# Mutating a nanobody against a cobalamin-dependent methionine synthase-like protein

A charged aspartate sits on a helix of this target, surrounded by tyrosine, valine and isoleucine. The target is a cobalamin-dependent methionine synthase-like protein from Aminicella lysinilytica, possibly a single domain of it, and the binder is a nanobody. Every structure here, like every effect on binding, is predicted by computation rather than measured.

Target sequence: MKKKILRITEQELHRQAESIFIKACGFDLSKEKDRRMMATARAVWSQEYEGREFPAIIGSFGADTFADGIVDLGDGPISCNIFEGIPEDAVSEVYAFTLTAGEYSIDSDSDMMGYVYADIWGTSYVEAASEYVKSLIDSGIGSGLTLSPEFGPGYFGIPVENTRKLADILRADDIGIQVNDGGLLIPQKSCASIMFAFHDFQLDAPAACVTCQGAKGGCKFCNITKK

Starting nanobody: QVQLQESGGGLVQAGESLRLSCAASGGTFSIYSMGWFRQAPGKEREFVASIKWNGTPLYAMDFVKGRFTISRDNSKNTLYLQMNSLKPEDTAVYYCAASGRRFITPFPYLYDYWGQGTQVTVSS

Predicted structure:
């Protein structure tokens, strides 16, 4: 495994995170009411997220970590129906990454809307940081290779219990990430994902999603009608 | 796709209790934020309670906090709403909802998946 640890600044993520936040809230900033709500949300952002760093770990692995629809990075098999459709000889590299937006302090009992906004900001920064990491990986792969979508435990039919395999091999505890008994990441605003670098192959995410365990799950690739 | 099915509704007398259940299938229940909403005839759908995947609740403040308790059992893929001291104004169709974006919200338009609803009728 080749490993890279980085700390992404809030400033590097802010434009994308704010765009994600506005869309996630369903705000239409042409409307005065939504502009007022966004101003309140920006106050929460200033309190909880301004000036943060977002630590991430990226691991790169050889094509030999993928065989027979199974990824094994050293801590046991990870698979789903989508992986069964990947030609073994199409995989050039396998990437895994983990990152966290940390925790926020607002409690729902003390400030209901502040808590809601802090929670949505946290998700927005995780998603922005994931896109940043994917762009970094994409810029580093060889000419003519294509990156897959990201695949995380709990999505695409991948059992959530497989989270520990990714967290352990990446040493996610080095950036303050723990895994609970249910396979969930702590802090909550964290992710762990796999990507493939393909030679002469491309996954069509919507088609792959229709074969997953529950079809339309709660991930951004499982709900084609809700984005 | 996530499928949500409510149960436990019915006709009760004022002051009695009901426990609503919502069975989830077709996805990984433990990663969703879940919510209960209700809609009386001729009224807008209103927020009752929601719960993050880690168990942290959010309640509508004015009329449900103290009488209603949201909970979840991730091992059974089931969401619950315990409703105590029911009043005739609690009469509504109760809906289970899930958000796959892993955040908590009182706003119904931020929930991706909905059940068909269960009728709760509280007679005086």
């Amino acid at each position: 495994m080749k490993k890279k640890i980085l700390r992404i600044t809030e400033q590097e993520l802010h434009r994308q995170a704010e765009s994600i936040f506005i869309k996630a809230c369903g705000f239409d900033l042409s409307k005065e009411k939504d502009r007022r709500m966004m101003a309140t949300a920006r106050a929460v952002w200033s309190q909880e997220y301004e000036g943060r760093e977002f630590p991430a770990i990226i691991g790169s692995f050889g094509a030999d970590t993928f065989a027979d629809g199974i990824v094994d990075l050293g801590d046991g098999p990870i698979s789903c129906n989508i992986f069964e459709g990947i030609p073994e000889d199409a995989v050039s590299e396998v990437y895994a990454f983990t990152l966290t937006a940390g925790e926020y302090s607002i409690d729902s009992d003390s400030d209901m809307m502040g808590y809601v906004y802090a929670d949505i900001w946290g998700t927005s920064y995780v998603e922005a940081a994931s896109e940043y990491v994917k762009s970094l990986i994409d810029s580093g792969i060889g000419s003519g290779l294509t990156l897959s979508p990201e695949f995380g435990p709990g999505y695409f039919g991948i059992p959530v219990e497989n989270t520990r395999k990714l967290a352990d091999i990446l040493r996610a505890d080095d950036i303050g990430i723990q895994v609970n008994d249910g396979g969930l990441l702590i802090p909550q605003k964290s992710c762990a994902s796999i990507m493939f670098a393909f030679h002469d192959f491309q996954l069509d995410a919507p088609a792959a999603c229709v074969t997953c365990q529950g079809a339309k799950g709660g991930c951004k690739f499982c709900n084609i009608t809700k984005k | 796709q996530v499928q949500l099915q409510e149960s436990g509704g019915g006709l009760v007398q004022a002051g009695e209790s009901l426990r609503l259940s919502c069975a989830a299938s077709g996805g990984t229940f433990s990663i969703y934020s879940m919510g209960w909403f209700r809609q009386a005839p001729g009224k807008e759908r209103e927020f009752v309670a929601s719960i993050k995947w880690n168990g942290t609740p959010l309640y509508a403040m004015d009329f449900v906090k103290g009488r209603f308790t949201i909970s979840r059992d991730n091992s059974k893929n089931t969401l619950y709403l315990q409703m105590n001291s029911l009043k005739p104004e609690d009469t509504a169709v109760y809906y289970c909802a899930a958000s796959g974006r892993r955040f908590i919200t009182p706003f119904p338009y931020l929930y991706d998946y909905w059940g068909q609803g269960t009728q709760v009728t509280v007679s005086s």

Numbering runs sequentially along each chain and follows no antibody scheme. The aspartate is target D119, which the nanobody approaches with its CDR2 and CDR3 loops. Each design mutates the template, the best nanobody so far, and is compared with it.

## Design 1: I31→D

Problem: What does I31→D do in CDR1?

Solution: It is expected to hurt. The isoleucine rests against target G154 and Y155, whereas the aspartate hydrogen-bonds to target Q213 in a shifted pose. Binder K52 also loses its bond to target Y115 and comes near the like-charged target K189. A polar contact seems a poor trade for nonpolar packing here, and the template stays.

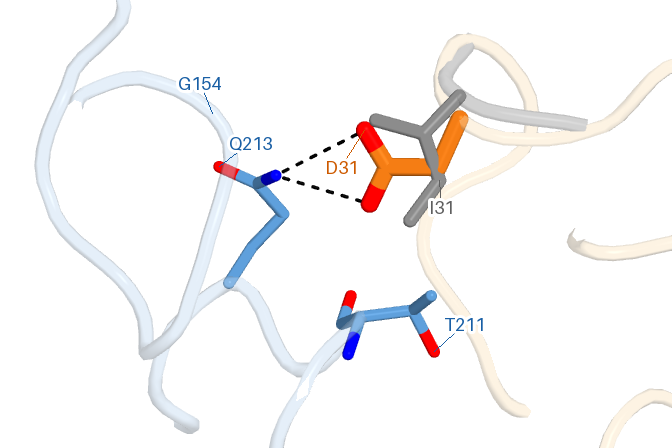
I31→D near target G154, T211 and Q213, with the old binder laid onto the new pose, the old side chain gray, the new one orange and target residues blue. Here and below, any dashes link polar atoms that lie close in one sampled model; the text counts only contacts that most of the models share.

## Design 2: P57→L

Problem: How does P57→L in CDR2 affect binding?

Solution: The mutation is expected to hurt badly and is dropped. Proline only grazes target S108, yet with leucine the complex cannot be placed reliably. So small a contact explains little; proline's rigid ring may instead be shaping the loop.

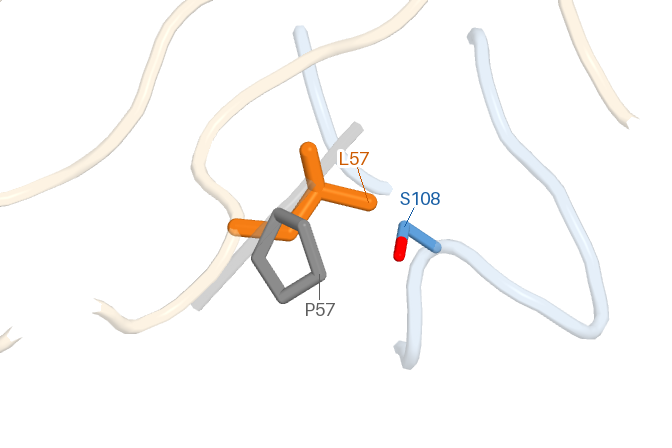
P57→L beside target S108.

## Design 3: Y113→V

Problem: What follows from Y113→V at the end of CDR3?

Solution: Little change is expected. Tyrosine lies against target G218, while the smaller valine just brushes target Q213 and G214 as the pose moves. The ring's contact appears dispensable, but the template is unchanged.

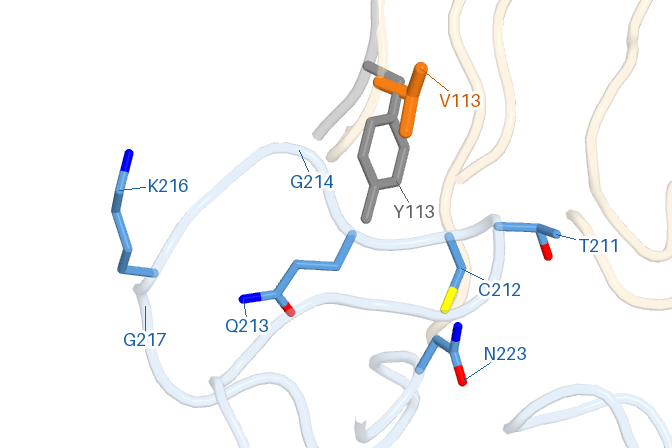
Y113→V with the target stretch from T211 to G214.

## Design 4: I104→L

Problem: Does I104→L, a swap between isomers in CDR3, matter?

Solution: It is expected to hurt severely, so the template stands. Isoleucine fits against target Y115 and D119, and its backbone hydrogen-bonds to D119. With leucine, no dependable binding arrangement emerges. The two are equal in size, which suggests that shape matters here.

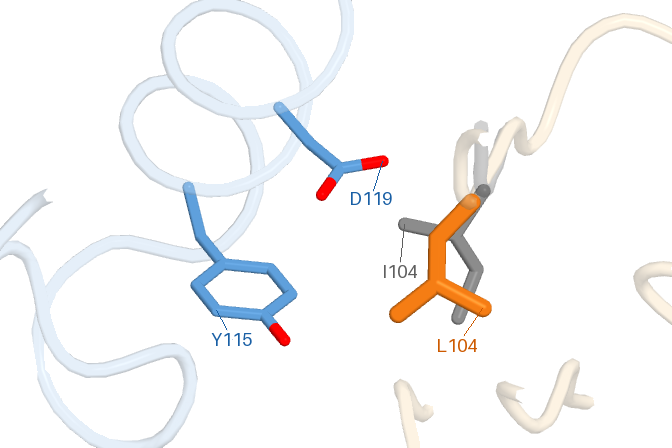
I104→L next to target Y115 and D119.

## Design 5: Y32→R and P106→L

Problem: What happens when Y32→R in CDR1 accompanies P106→L in CDR3?

Solution: The pair is expected to hurt and is discarded. Binder Y32 has no consistent target contact, while P106 nestles against target M112 and V116. The mutant's position on the target is uncertain. Losing the proline's fit or adding a charge could be responsible, and this design cannot separate them.

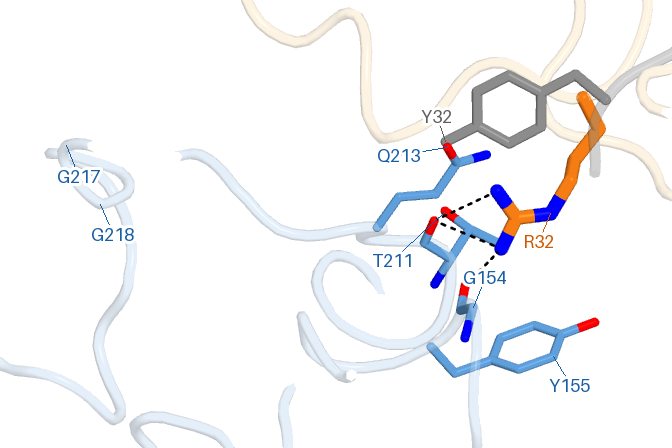
Y32→R with target G154, Y155, T211 and Q213.

## Design 6: G26→T

Problem: What is the effect of G26→T in CDR1?

Solution: Binding is expected to stay about the same. Glycine skims target Q213, G214 and A215, and threonine skims only Q213. Binder R102 gains contact with target Y155 but loses a bond to the backbone of target S190. This peripheral position seems to have room for a small side chain, though the template keeps glycine.

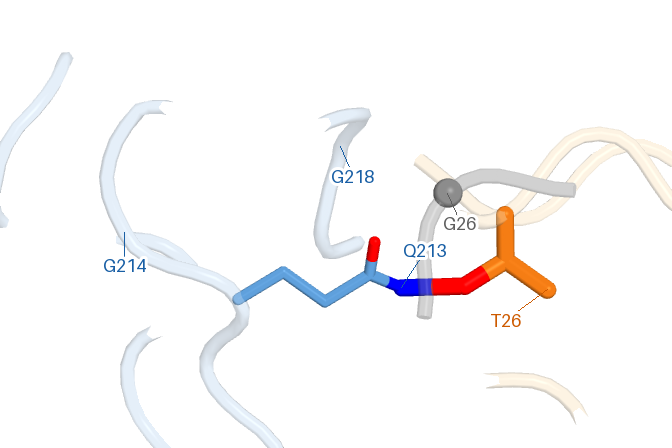
G26→T near target Q213, G214 and G218.

## Design 7: F103→Y

Problem: How does the CDR3 mutation F103→Y fare?

Solution: It is expected to help. Phenylalanine contacts target A24, D119, I120 and T123, and tyrosine keeps all but D119. The added hydroxyl makes no evident hydrogen bond, so the contacts leave the gain unexplained. A more polar ring tip may suit a patch bordered by charged residues. This design becomes the template.

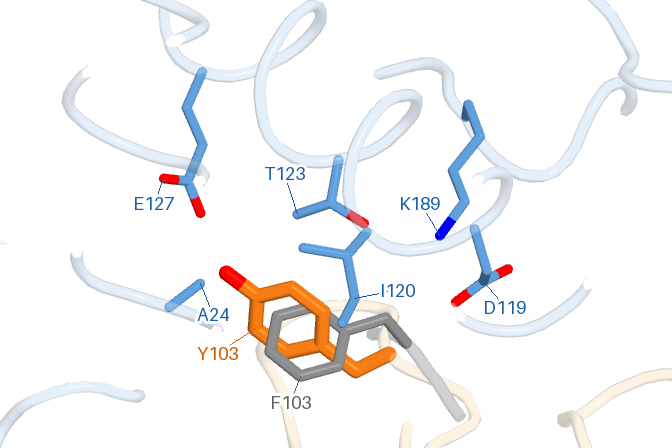
F103→Y among target A24, D119, I120, T123, E127 and K189.

## Design 8: W53→S and G100→T

Problem: What comes of combining W53→S in CDR2 with G100→T in CDR3?

Solution: Together they are expected to help, and both enter the template. Tryptophan covers target L184, I186 and Q188, which serine largely vacates. Threonine keeps glycine's backbone hydrogen bond to target Y155 and adds packing against target T211. Binder V2 now also reaches target T211, and binder I31 reaches target L184. Removing bulk may let CDR1 settle, or threonine may steady CDR3, but neither mutation can be credited alone.

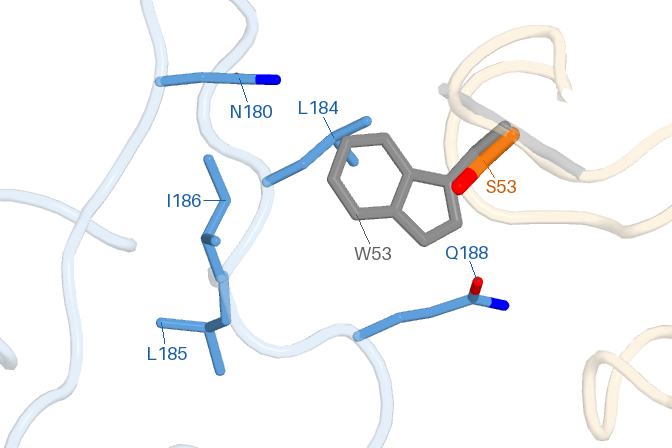
W53→S beside target L184, I186 and Q188.

## Design 9: Y113→M

Problem: What does Y113→M do to the current template's CDR3?

Solution: No real difference is expected. Tyrosine now hydrogen-bonds to target T211, while methionine finds no lasting partner, and binder V2 also leaves that threonine. As with valine, the tyrosine's contact seems to contribute little. The template remains.

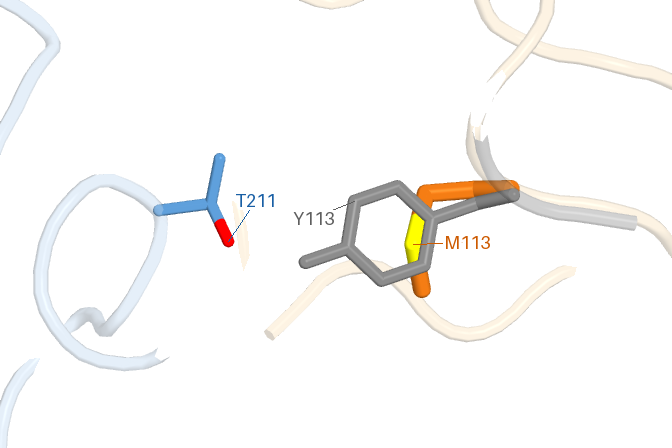
Y113→M near target T211.

## Design 10: Y109→R

Problem: What is the result of Y109→R in CDR3?

Solution: This mutation is expected to help and joins the template. Both side chains lie along target C25 and G26. Tyrosine hydrogen-bonds to the backbone of target C25, whereas arginine bonds to the backbone of target K23 and A24. Those residues end a helix, where free carbonyls typically welcome a positive hydrogen-bond donor, a plausible reason for the gain. Binder F107 also picks up target Y117, and the binder R102 backbone bonds to target Q188.

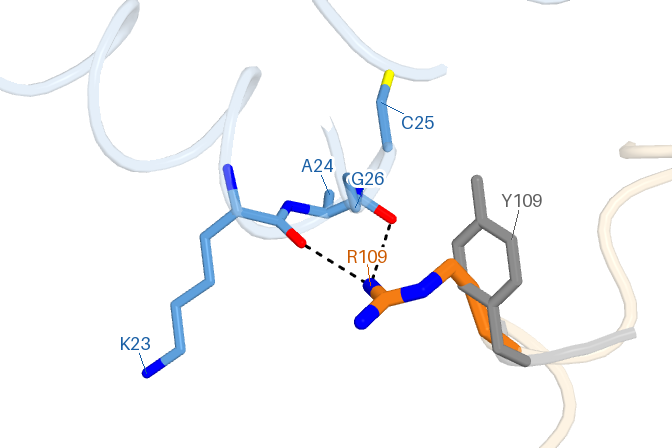
Y109→R beside target K23, A24, C25 and G26.

## Design 11: G26→A and P57→D

Problem: How do G26→A in CDR1 and P57→D in CDR2 fare together?

Solution: They are expected to hurt, and neither is kept. Both positions touch the target only lightly before and after, near target Q213 and S108 respectively. Binder G27 loses its backbone bond to target Q213, and binder K52 trades its bond to target Y115 for a salt bridge with target D119. The earlier results at these positions cast suspicion on losing proline, without proving it.

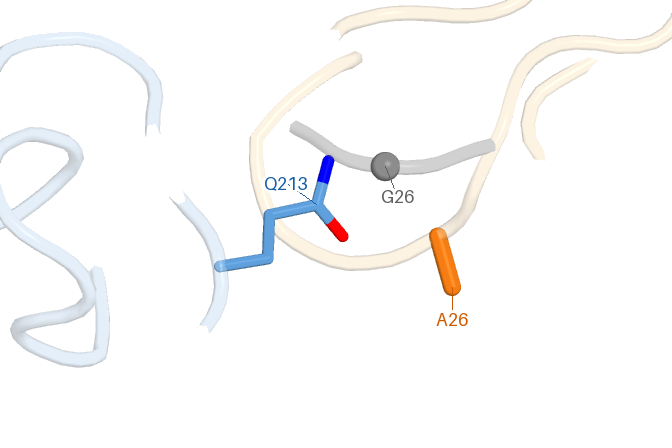
G26→A near target Q213, with the old binder laid onto the new pose.

## Design 12: Y103→F

Problem: What does Y103→F in CDR3 do now that other positions have changed?

Solution: The reversal is expected to hurt. Tyrosine contacts target I120 and T123, and phenylalanine adds target A24 and D119. Meanwhile binder I31 loses target L184, and binder K52 again switches from target Y115 to D119. Tyrosine is thus favored in both backgrounds despite its narrower reach, and it stays.

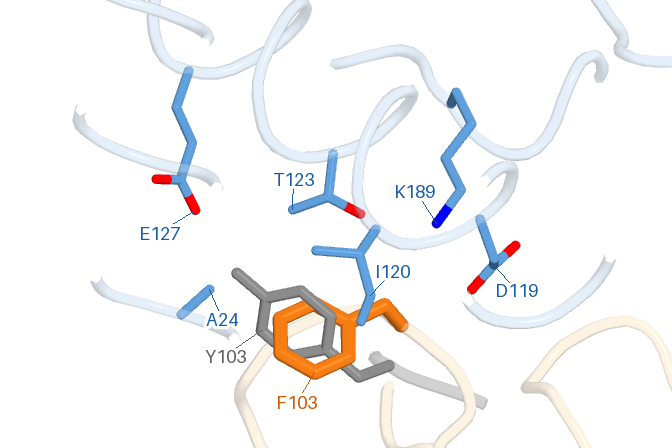
Y103→F among target A24, D119, I120, T123, E127 and K189.

## Design 13: Y32→T

Problem: How does Y32→T in CDR1 affect the complex?

Solution: It is expected to hurt greatly and is set aside. Tyrosine has only a glancing contact with target T211, and threonine has no regular partner. Yet the pose shifts, and binder T28 loses its hydrogen bond and packing with target G154. The ring may support the nanobody's own loops, which would also fit the design containing Y32→R.

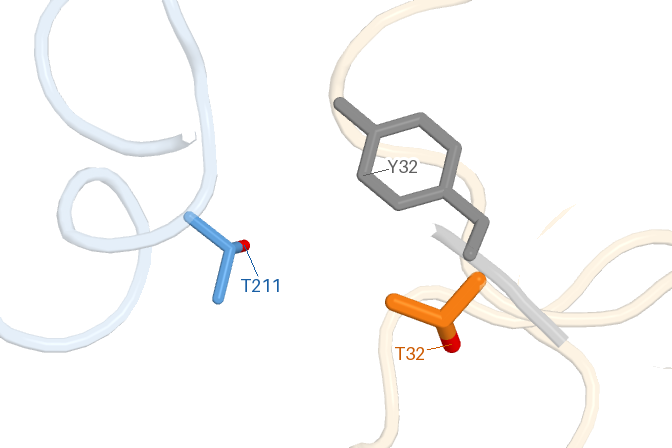
Y32→T near target T211.

## Design 14: I104→Y

Problem: What happens with I104→Y in CDR3?

Solution: The larger residue is expected to hurt a great deal, so isoleucine stays. Tyrosine preserves the packing against target Y115 and D119 and the backbone bond to D119. However, binder R102 loses its backbone bond to target Q188, and binder F107 loses target Y117. The ring may fit only by displacing the surrounding loop.

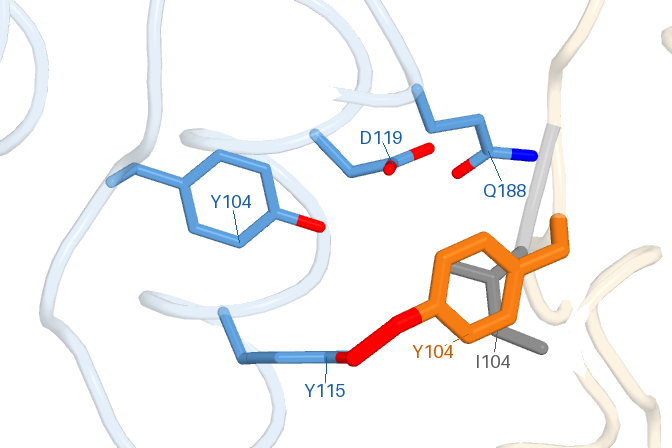
I104→Y on the binder, with target Y104, Y115, D119 and Q188.

## Design 15: G27→Y and T28→W

Problem: What do G27→Y and T28→W do together in CDR1?

Solution: They are expected to hurt heavily and are dropped. Glycine's backbone bond to target Q213 gives way to a tyrosine bond to the backbone of target G157. Tryptophan spreads over target G154, G157, C212 and Q213, but forfeits threonine's bond to the G154 backbone and its contact with target V160. The rings probably crowd a close approach, though their separate effects are unknown.

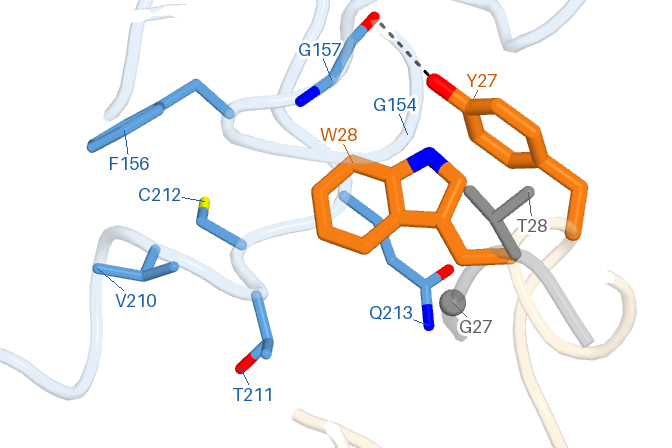
G27→Y and T28→W near target G154, G157, C212 and Q213.

## Design 16: I104→L

Problem: How does I104→L behave in the current template's CDR3?

Solution: Again it is expected to hurt severely, and the template holds. Leucine keeps target Y115 and the backbone bond to target D119, but no longer packs against the aspartate. Both leucine and tyrosine lack isoleucine's branch next to the backbone, which may set the local fit or the loop's shape.

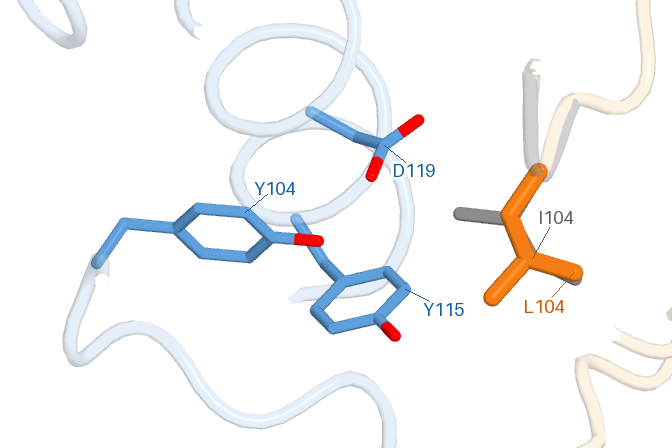
I104→L on the binder, with target Y104, Y115 and D119.

## Design 17: I31→W

Problem: What is the effect of I31→W in CDR1?

Solution: It is expected to hurt and is not kept. Tryptophan retains isoleucine's contacts with target G154, Y155, V160 and L184 and adds target P153. However, binder G27 and T28 lose their hydrogen bonds to target Q213 and G154. Taken with the aspartate result, this suggests a site for a medium-sized nonpolar side chain.

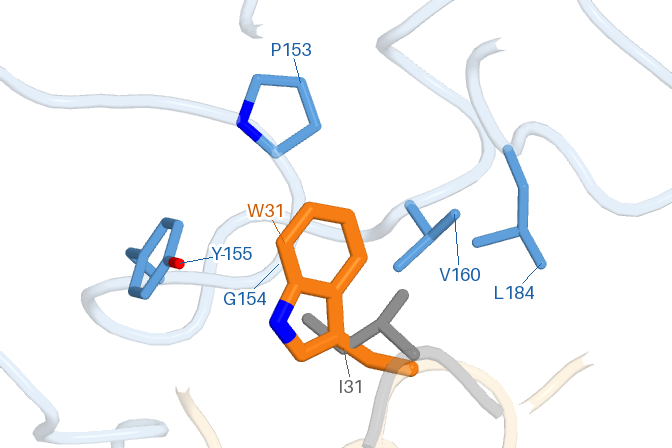
I31→W among target P153, G154, Y155, V160 and L184.

## The resulting nanobody

The best design overall is design 10, carrying W53→S, G100→T, F103→Y and Y109→R. It is predicted to bind far better than the starting nanobody, and its modelled interface is confident.

Final sequence: QVQLQESGGGLVQAGESLRLSCAASGGTFSIYSMGWFRQAPGKEREFVASIKSNGTPLYAMDFVKGRFTISRDNSKNTLYLQMNSLKPEDTAVYYCAASTRRYITPFPRLYDYWGQGTQVTVSS

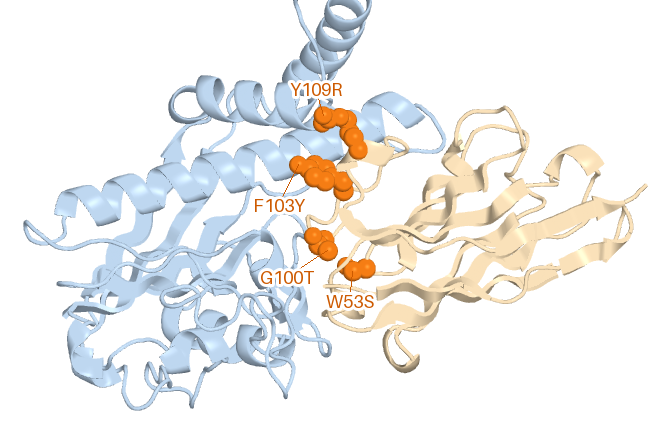
The whole final complex, with the target pale blue, the binder pale orange and the side chains that differ from the start as orange spheres.

## What this target wants from a binder

The predictions favor a CDR3 fitted closely to the target helix around D119. Binder position 104 calls for isoleucine against target Y115 and D119, position 103 for tyrosine against target I120 and T123, and position 109 for arginine at the backbone of target K23 and A24. Binder P106 and F107 extend the nonpolar contact along the helix, though neither is tested alone.

At the target's G154 loop, the predictions favor a compact CDR1 with binder G27, T28 and I31. Binder S53 and T100 are favored as a pair, while binder positions 26 and 113 tolerate the single mutations tried.

The predictions argue against replacing binder I104, placing aspartate or tryptophan at 31, or putting large rings at 27 and 28 together. They also favor keeping binder Y32 and P57, which hardly touch the target but may hold the loops in shape. Extra contacts are an unreliable guide, since several designs that gain them are still expected to bind less well.